Substitutions in a minibinder against an Acinetobacter DUF2750 protein

The target is a DUF2750 domain-containing protein from Acinetobacter.

Target sequence: MFVSFLDQIDHEIIEKEQVIQLFAKIQATDLEYSNSGYLALDMPKQGQIILLFWWVDTTHLILRYDKNIPTVQQGESWLSCNEDLNLALFDVGDDTWLPLNSIISLDDAINVISELYDQPLNLSNQIKWQNVADVMWKD

Starting binder sequence: LAGISHAQLQREYDGSVAQIMADYQAAVAANGGLTDELTAEFRRRIIEALKHFHRMDIALRRARKAERRRRQ

The two are predicted to dock like this:
């Protein structure tokens, strides 16, 4: 799977165990110049899967799952969702506004990433998800 | 580029994906169906947009951090 991780890895093929170590061994200094990245899988006949991530702090993230299937749809985008009833947006860093109710733990994010390597076409059941279209974005 | 916010950058990425999908659907309709070439071009353009977004995000954060250090 292609991975971009903070300012450390720029679109390289990284295996499951190595990616899990990158996340599990996060330090605050790693987040100095970037808090984001992605995992991308290109499947010629089944579509593209992209998992975007933003670190909130060293123990919390927001995930976005994008599925782009060339034959059937305009794409699907899902944000991680916790059970918080607060629908407010917050600045996750440098004017990047995301929902407070999208924040999940590092442990849950690692479980989602682990499942992504094994079953990339399936939206993980380890967490709840919300459709990006249902989020109340601000201008 | 100095005036771009992350919100603008995120909207540009989402807009690029939507435009790439629309262009792809129009090309499929004009061709009368899918080809491996059209599908490969669609996937390539999405990956290029994603890489661009990530690289710009890093550049913007570095510029803002340098600005904050100058104010300290």

All structures and effects on binding described here are computed, and none is measured.

1. The first mutant introduces L50M/H54L into helix 2 of the starting binder, the initial template. L50 rests against target Y38 and I50, while H54 contacts target S4 and Y38 and hydrogen bonds to the L6 backbone. The pair is predicted to impair binding, and the template is kept. The mutant cannot be placed reliably on the target, so its contacts are unknown. Leucine cannot form the histidine's side-chain hydrogen bond, but either substitution could be responsible.

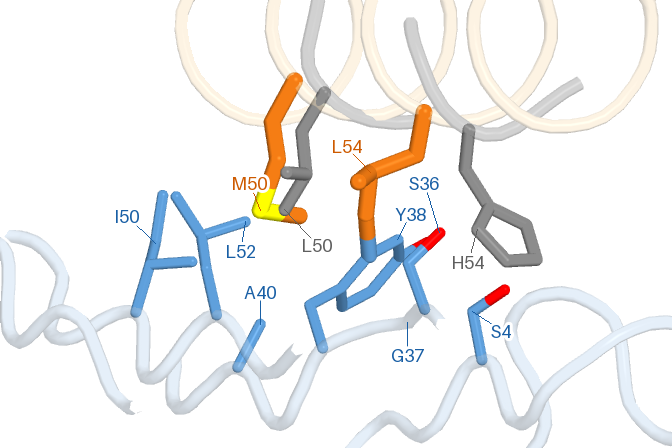
Binder substitutions L50M/H54L, with old side chains in gray, new ones in orange, and target residues including S4, Y38 and I50 in blue. The close-ups each come from a single predicted structure, whose polar contacts are dashed; the text counts only contacts that most of the models share.

2. M21F replaces a helix 1 methionine that lies against target loop residues Q73 and Q74. This substitution is predicted to improve binding, and the mutant becomes the template. F21 keeps both contacts and adds target N68, V72 and G75, while binder Q25 gains a hydrogen bond to the V72 backbone. A broad, rigid ring probably covers this loop better than the flexible methionine does.

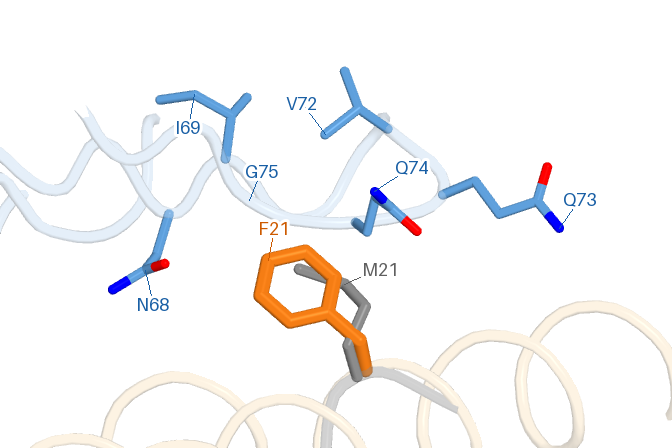
Binder M21F beside target N68, V72, Q73, Q74 and G75.

3. I46H changes a helix 2 isoleucine that packs against target Q48 and N68. The result is a predicted loss, so I46 stays. No dependable bound structure emerges to explain it, although a polar imidazole may fit poorly where an aliphatic side chain sat.

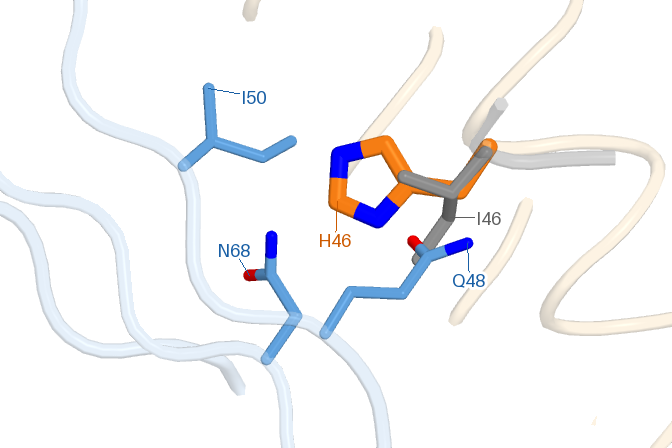
Binder I46H with target Q48, I50 and N68.

4. R43F/K65I replaces two basic residues in helix 2. R43 forms a salt bridge with target D42 and touches P44, G47 and Q48; K65 pairs with target E32 and hydrogen bonds to Y33. A large predicted gain makes this mutant the template. F43 lies against target D42, G47, Q48 and P70, preserving a backbone hydrogen bond to Q48, and I65 packs against target E32 and Y33. Nonpolar packing may be worth more here than salt bridges, which compete with water, but the share of each substitution is unknown.

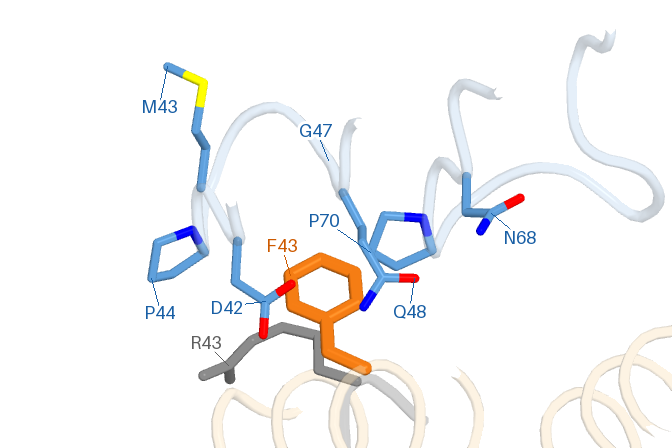
Binder R43F among target D42, G47, Q48 and P70.

5. I65A shortens the binder side chain that now meets target E32 and Y33. Binding is predicted to weaken, and the template retains I65. Alanine makes no lasting contact with the target, and binder R61 loses its hydrogen bond to the target E32 backbone while gaining one to N35. Position 65 appears to need enough length to reach the target.

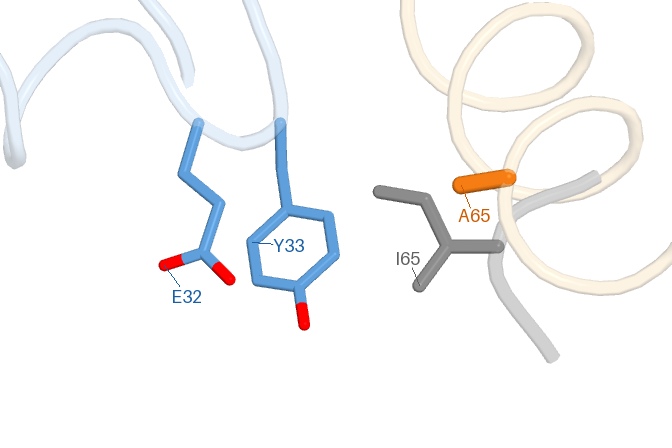
Binder I65A opposite target E32 and Y33.

6. R62I/I65F alters two binder residues that both touch target Y33. R62 also forms a salt bridge with target D7, and I65 contacts target E32. The combination is predicted to impair binding and is dropped. Both new side chains touch only Y33. The lost salt bridge or a poorer fit of the bulky ring could contribute, and this mutant does not separate them.

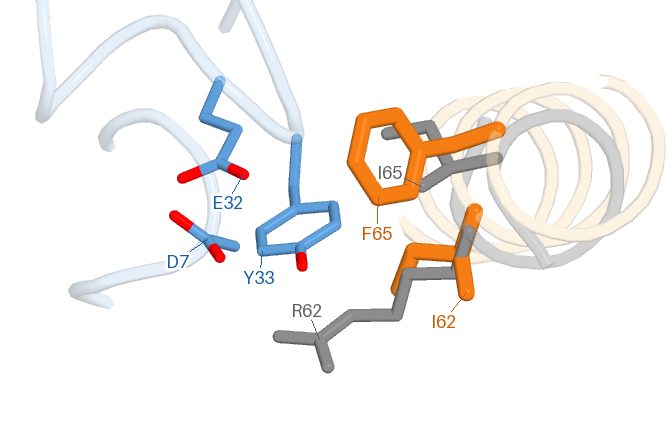
Binder R62I/I65F with target D7, E32 and Y33.

7. H54R/R61K changes two polar residues in helix 2. H54 contacts target S4, Y38 and the L6 backbone. R61 hydrogen bonds to the backbones of target L31 and E32, lies along Y33 and S34, and forms a salt bridge with D94. The predicted loss is large, and the template stands. R54 shifts to target S36, G37 and Y38. K61 touches target Y33 and D94 and hydrogen bonds to N35, but lacks the backbone bonds and salt bridge. Positive charge alone seems insufficient to replace the original geometry at these sites.

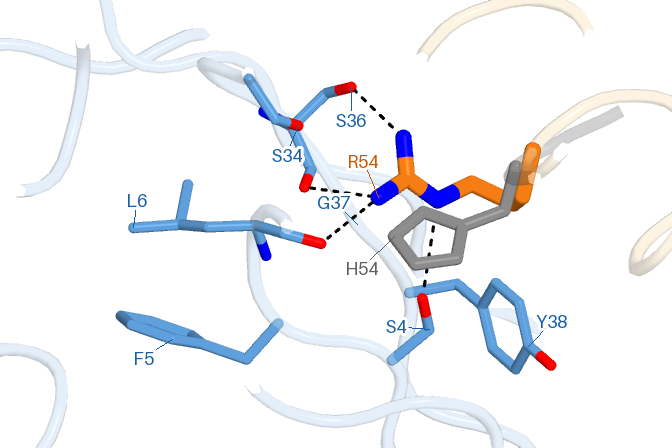
Binder H54R near target S4, L6, S36, G37 and Y38.

8. F21V/R61I places short, branched side chains at two distant sites. F21 covers target N68, Q73 and Q74, and R61 spans target L31 to S34 as well as D94. This mutant is predicted to impair binding severely and is not retained. V21 has no persistent target contact, and I61 keeps only target Y33. Reduced reach is a plausible cause at either position or both.

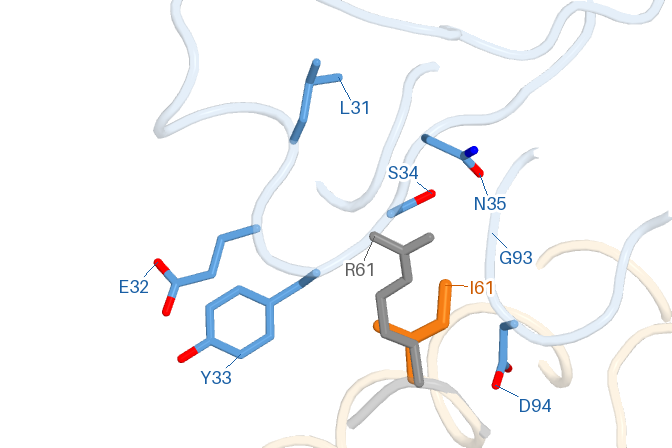
Binder R61I with target L31, E32, Y33, S34 and D94.

9. H54S/R61N changes the histidine beside target S4, L6 and Y38, and the arginine that links target L31 to S34 with D94. A large loss is predicted, leaving the template as it is. S54 hydrogen bonds to target S4 and touches Y38, but misses the L6 backbone. N61 hydrogen bonds to the target Y33 backbone and touches D94 without a salt bridge. The new bonds apparently do not compensate for the contacts that these smaller residues give up.

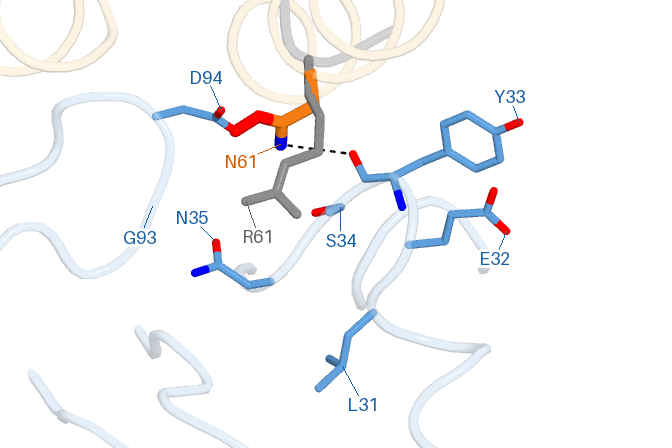
Binder R61N beside target L31, E32, Y33 and D94.

10. R61W alone replaces the same arginine, with its bonds to the target L31 and E32 backbones and its salt bridge to D94. Predicted binding is about the same, and R61 is kept. W61 retains the E32 backbone bond and spreads over target E32 to N35, G93 and D94. The charge thus appears dispensable when a large side chain supplies broad packing and a hydrogen bond donor.

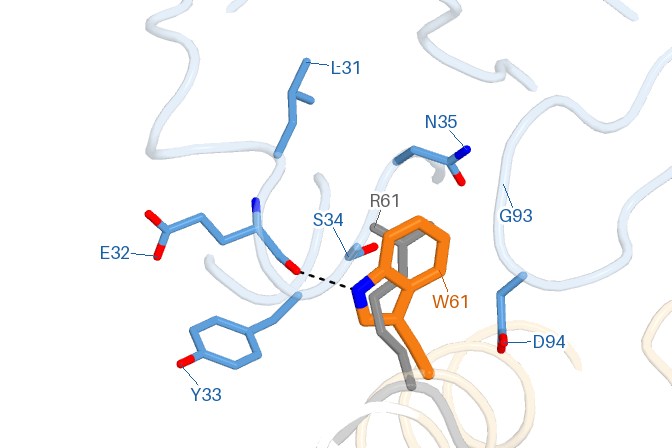
Binder R61W with target E32 to N35, G93 and D94.

11. I47R/K51R replaces helix 2 residues that touch target Q48 and H11, respectively. There is no clear predicted gain or loss, and neither substitution is adopted. R47 leaves Q48 for target F2, H11 and A40, with a hydrogen bond to H11 and a salt bridge to D42. R51 keeps H11 and pairs with target D10. The cost of desolvating and ordering two arginines may cancel the added interactions.

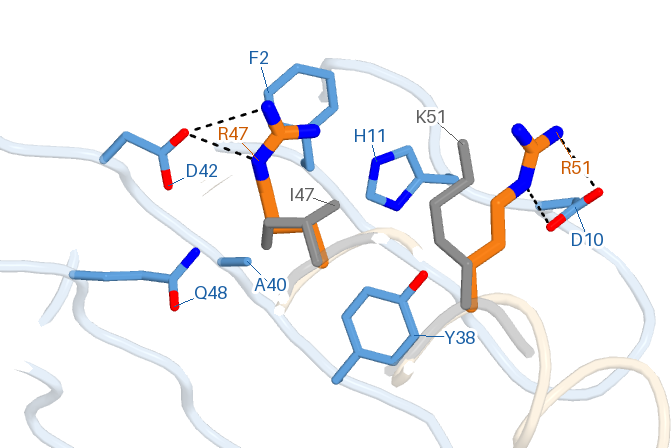
Binder I47R/K51R among target F2, D10, H11, D42 and Q48.

12. F21Y adds a hydroxyl to the binder ring that sits on target N68, Q73 and Q74. The predicted effect is neutral, so F21 remains. Y21 preserves this packing and hydrogen bonds to target N68 and the G75 backbone, while binder Q25 loses its bond to target V72. The shared aromatic ring probably provides most of the benefit at this position.

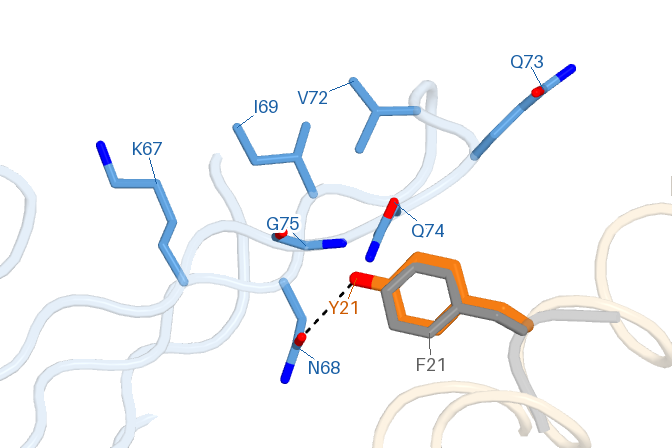
Binder F21Y next to target N68, Q73, Q74 and G75.

13. R62M replaces the arginine that pairs with target D7 and leans on Y33. Binding is predicted to change little, and the template is unaltered. M62 keeps the Y33 contact without the salt bridge, suggesting that the bridge adds little. The predicted loss in mutant 6 therefore more likely reflects I65F or the branched shape of I62.

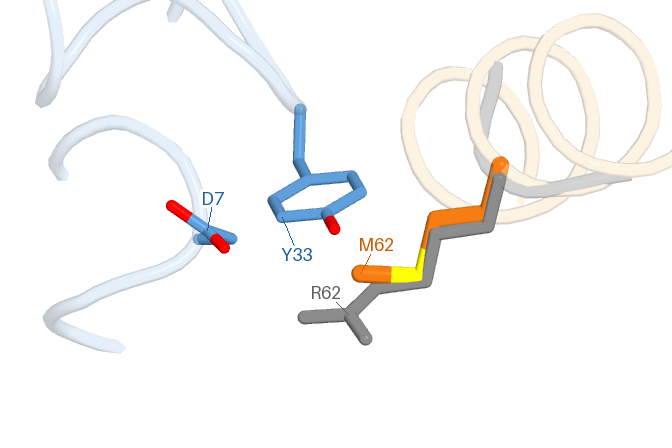
Binder R62M with target D7 and Y33.

14. A7Q/Y24H alters helix 1, where A7 only grazes target D95 and Y24 rests on target P70. The pair is predicted to improve binding greatly and is carried forward as the template. H24 stays against P70 and hydrogen bonds to its backbone, whereas Q7 makes only marginal contact with target D95 and W97. The hydrogen bond may help, but Y24 also forms one in mutants 6, 8 and 12. The contacts do not explain the size of the effect, and neither substitution is tested alone.

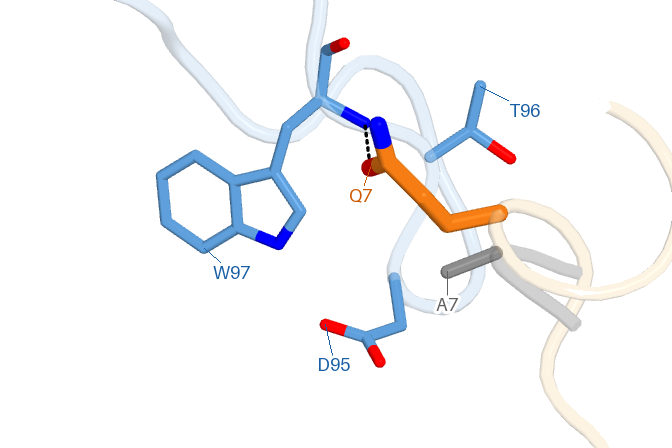
Binder A7Q near target D95, T96 and W97.

15. F53M replaces a helix 2 ring that scarcely reaches target L52. Predicted binding is essentially unchanged, and the template keeps F53. M53 has similarly faint contact with L52, consistent with a minor role at the interface. Binder D57 and R64 lose hydrogen bonds to target S36 and the D94 backbone, respectively, without evident cost.

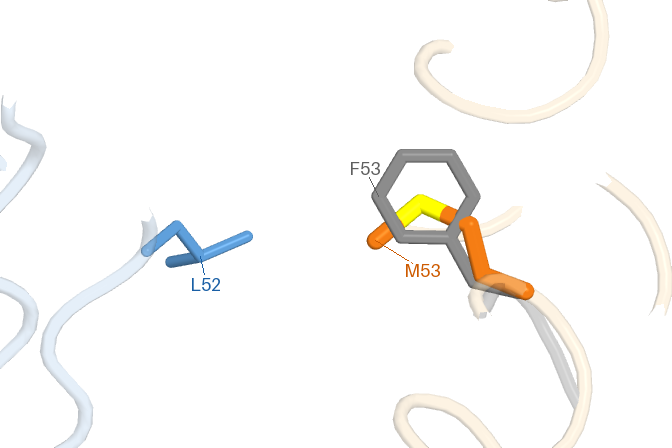
Binder F53M beside target L52.

16. F21E/K51N changes the ring covering target N68 and Q73 to G75, along with the lysine touching target H11. This mutant gives a predicted loss and is set aside. E21 only brushes N68 and Q73, while N51 trades H11 for hydrogen bonds to target D10 and Y38. Lost aromatic packing would agree with the other variants at binder position 21, though K51N may contribute.

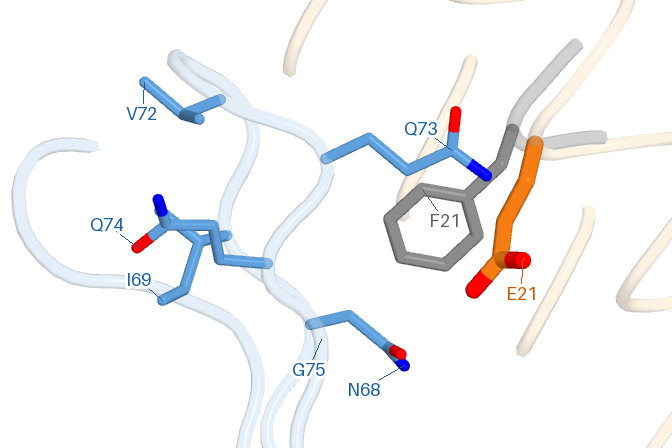
Binder F21E with target N68, Q73, Q74 and G75.

17. F53Y adds a hydroxyl to the binder ring at the edge of target L52. No appreciable change in binding is predicted, and F53 stays. Y53 makes only glancing contact with target L52 and W54. Phenylalanine, methionine and tyrosine probably behave alike here because none engages the target closely.

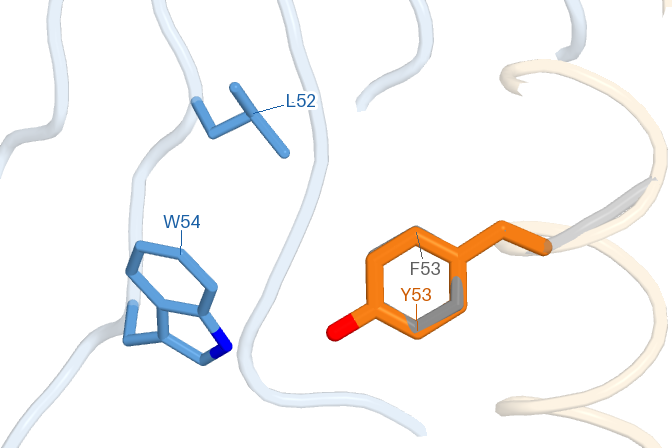
Binder F53Y near target L52 and W54.

18. F42W/I46V enlarges one helix 2 residue and trims another a turn away. F42 contacts target N68 and P70, and I46 contacts target Q48 and N68. Together the substitutions are predicted to impair binding, and neither is kept. W42 exchanges P70 for target I69, and V46 retains only Q48. Binder F21 also loses target N68 and G75, and binder H24 loses its bond to P70, suggesting that the altered shapes disturb neighboring packing.

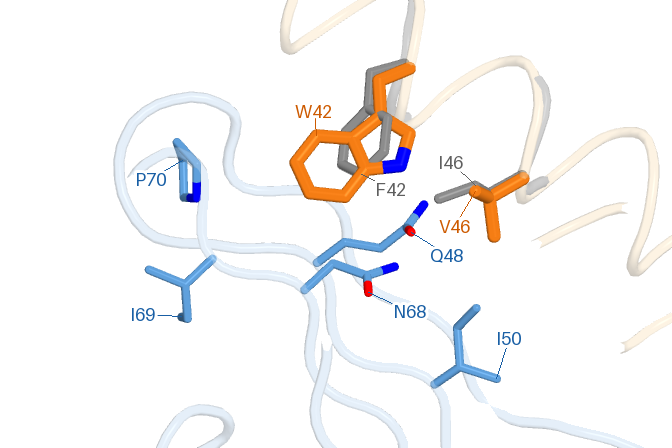
Binder F42W/I46V among target Q48, N68, I69 and P70.

19. F43V/R69E changes residues near opposite ends of helix 2. F43 contacts target D42, M43, G47, Q48 and P70, and R69 forms a salt bridge with target E32. The outcome is a large predicted loss, and the template is retained. V43 reaches only target D42 and G47, and E69 has no stable partner. Reduced packing and charge repulsion near E32 are both plausible causes.

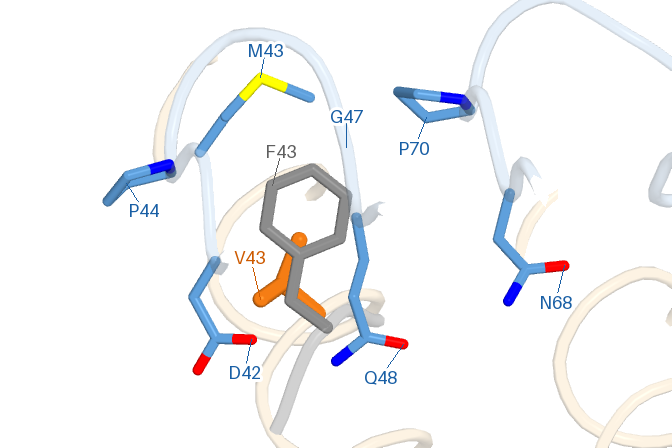
Binder F43V with target D42, M43, G47, Q48 and P70.

The best design overall is mutant 14, which carries A7Q/M21F/Y24H/R43F/K65I and is predicted to bind far better than the starting binder.

Final binder sequence: LAGISHQQLQREYDGSVAQIFADHQAAVAANGGLTDELTAEFFRRIIEALKHFHRMDIALRRARIAERRRRQ

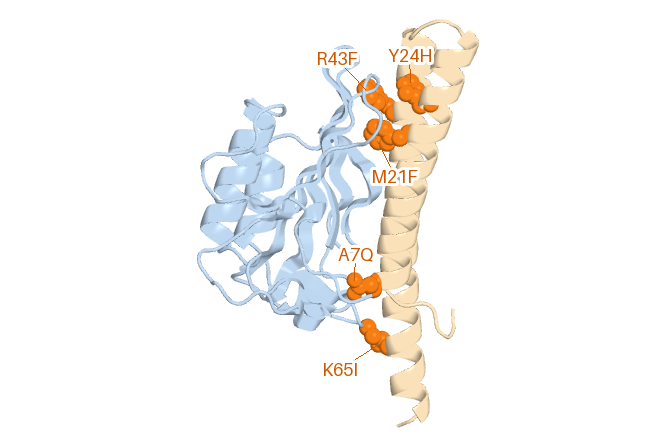
The final complex, with the target in pale blue, the binder in pale orange, and side chains that differ from the start as orange spheres.

The predictions favor a binder that packs closely around target D42 to Q48 and N68 to G75. The clearest preference is for an aromatic ring, phenylalanine or tyrosine, at binder position 21. Binder F43 and H24 are also favored in this region, although each enters with a second substitution, K65I and A7Q respectively. Binder F42 and I46 fare better than the replacements tried.

Farther along helix 2, the predictions favor keeping binder L50 and H54 against target Y38, with the histidine bonded to the target L6 backbone, though the evidence comes from double mutants. Binder position 61 suits a large hydrogen bond donor, arginine or tryptophan, that reaches both the target segment around Y33 and D94. At binder position 65, isoleucine is preferred for packing against target E32 and Y33.

The changes to avoid, on these predictions, are histidine at binder position 46, alanine at 65, and combinations that put small side chains at 21, 43, 54 or 61. The variants tried at 53, methionine at 62, and paired arginines at 47 and 51 are tolerated without predicted benefit. Across the series, side-chain shape and reach appear to matter more than additional salt bridges or hydrogen bonds.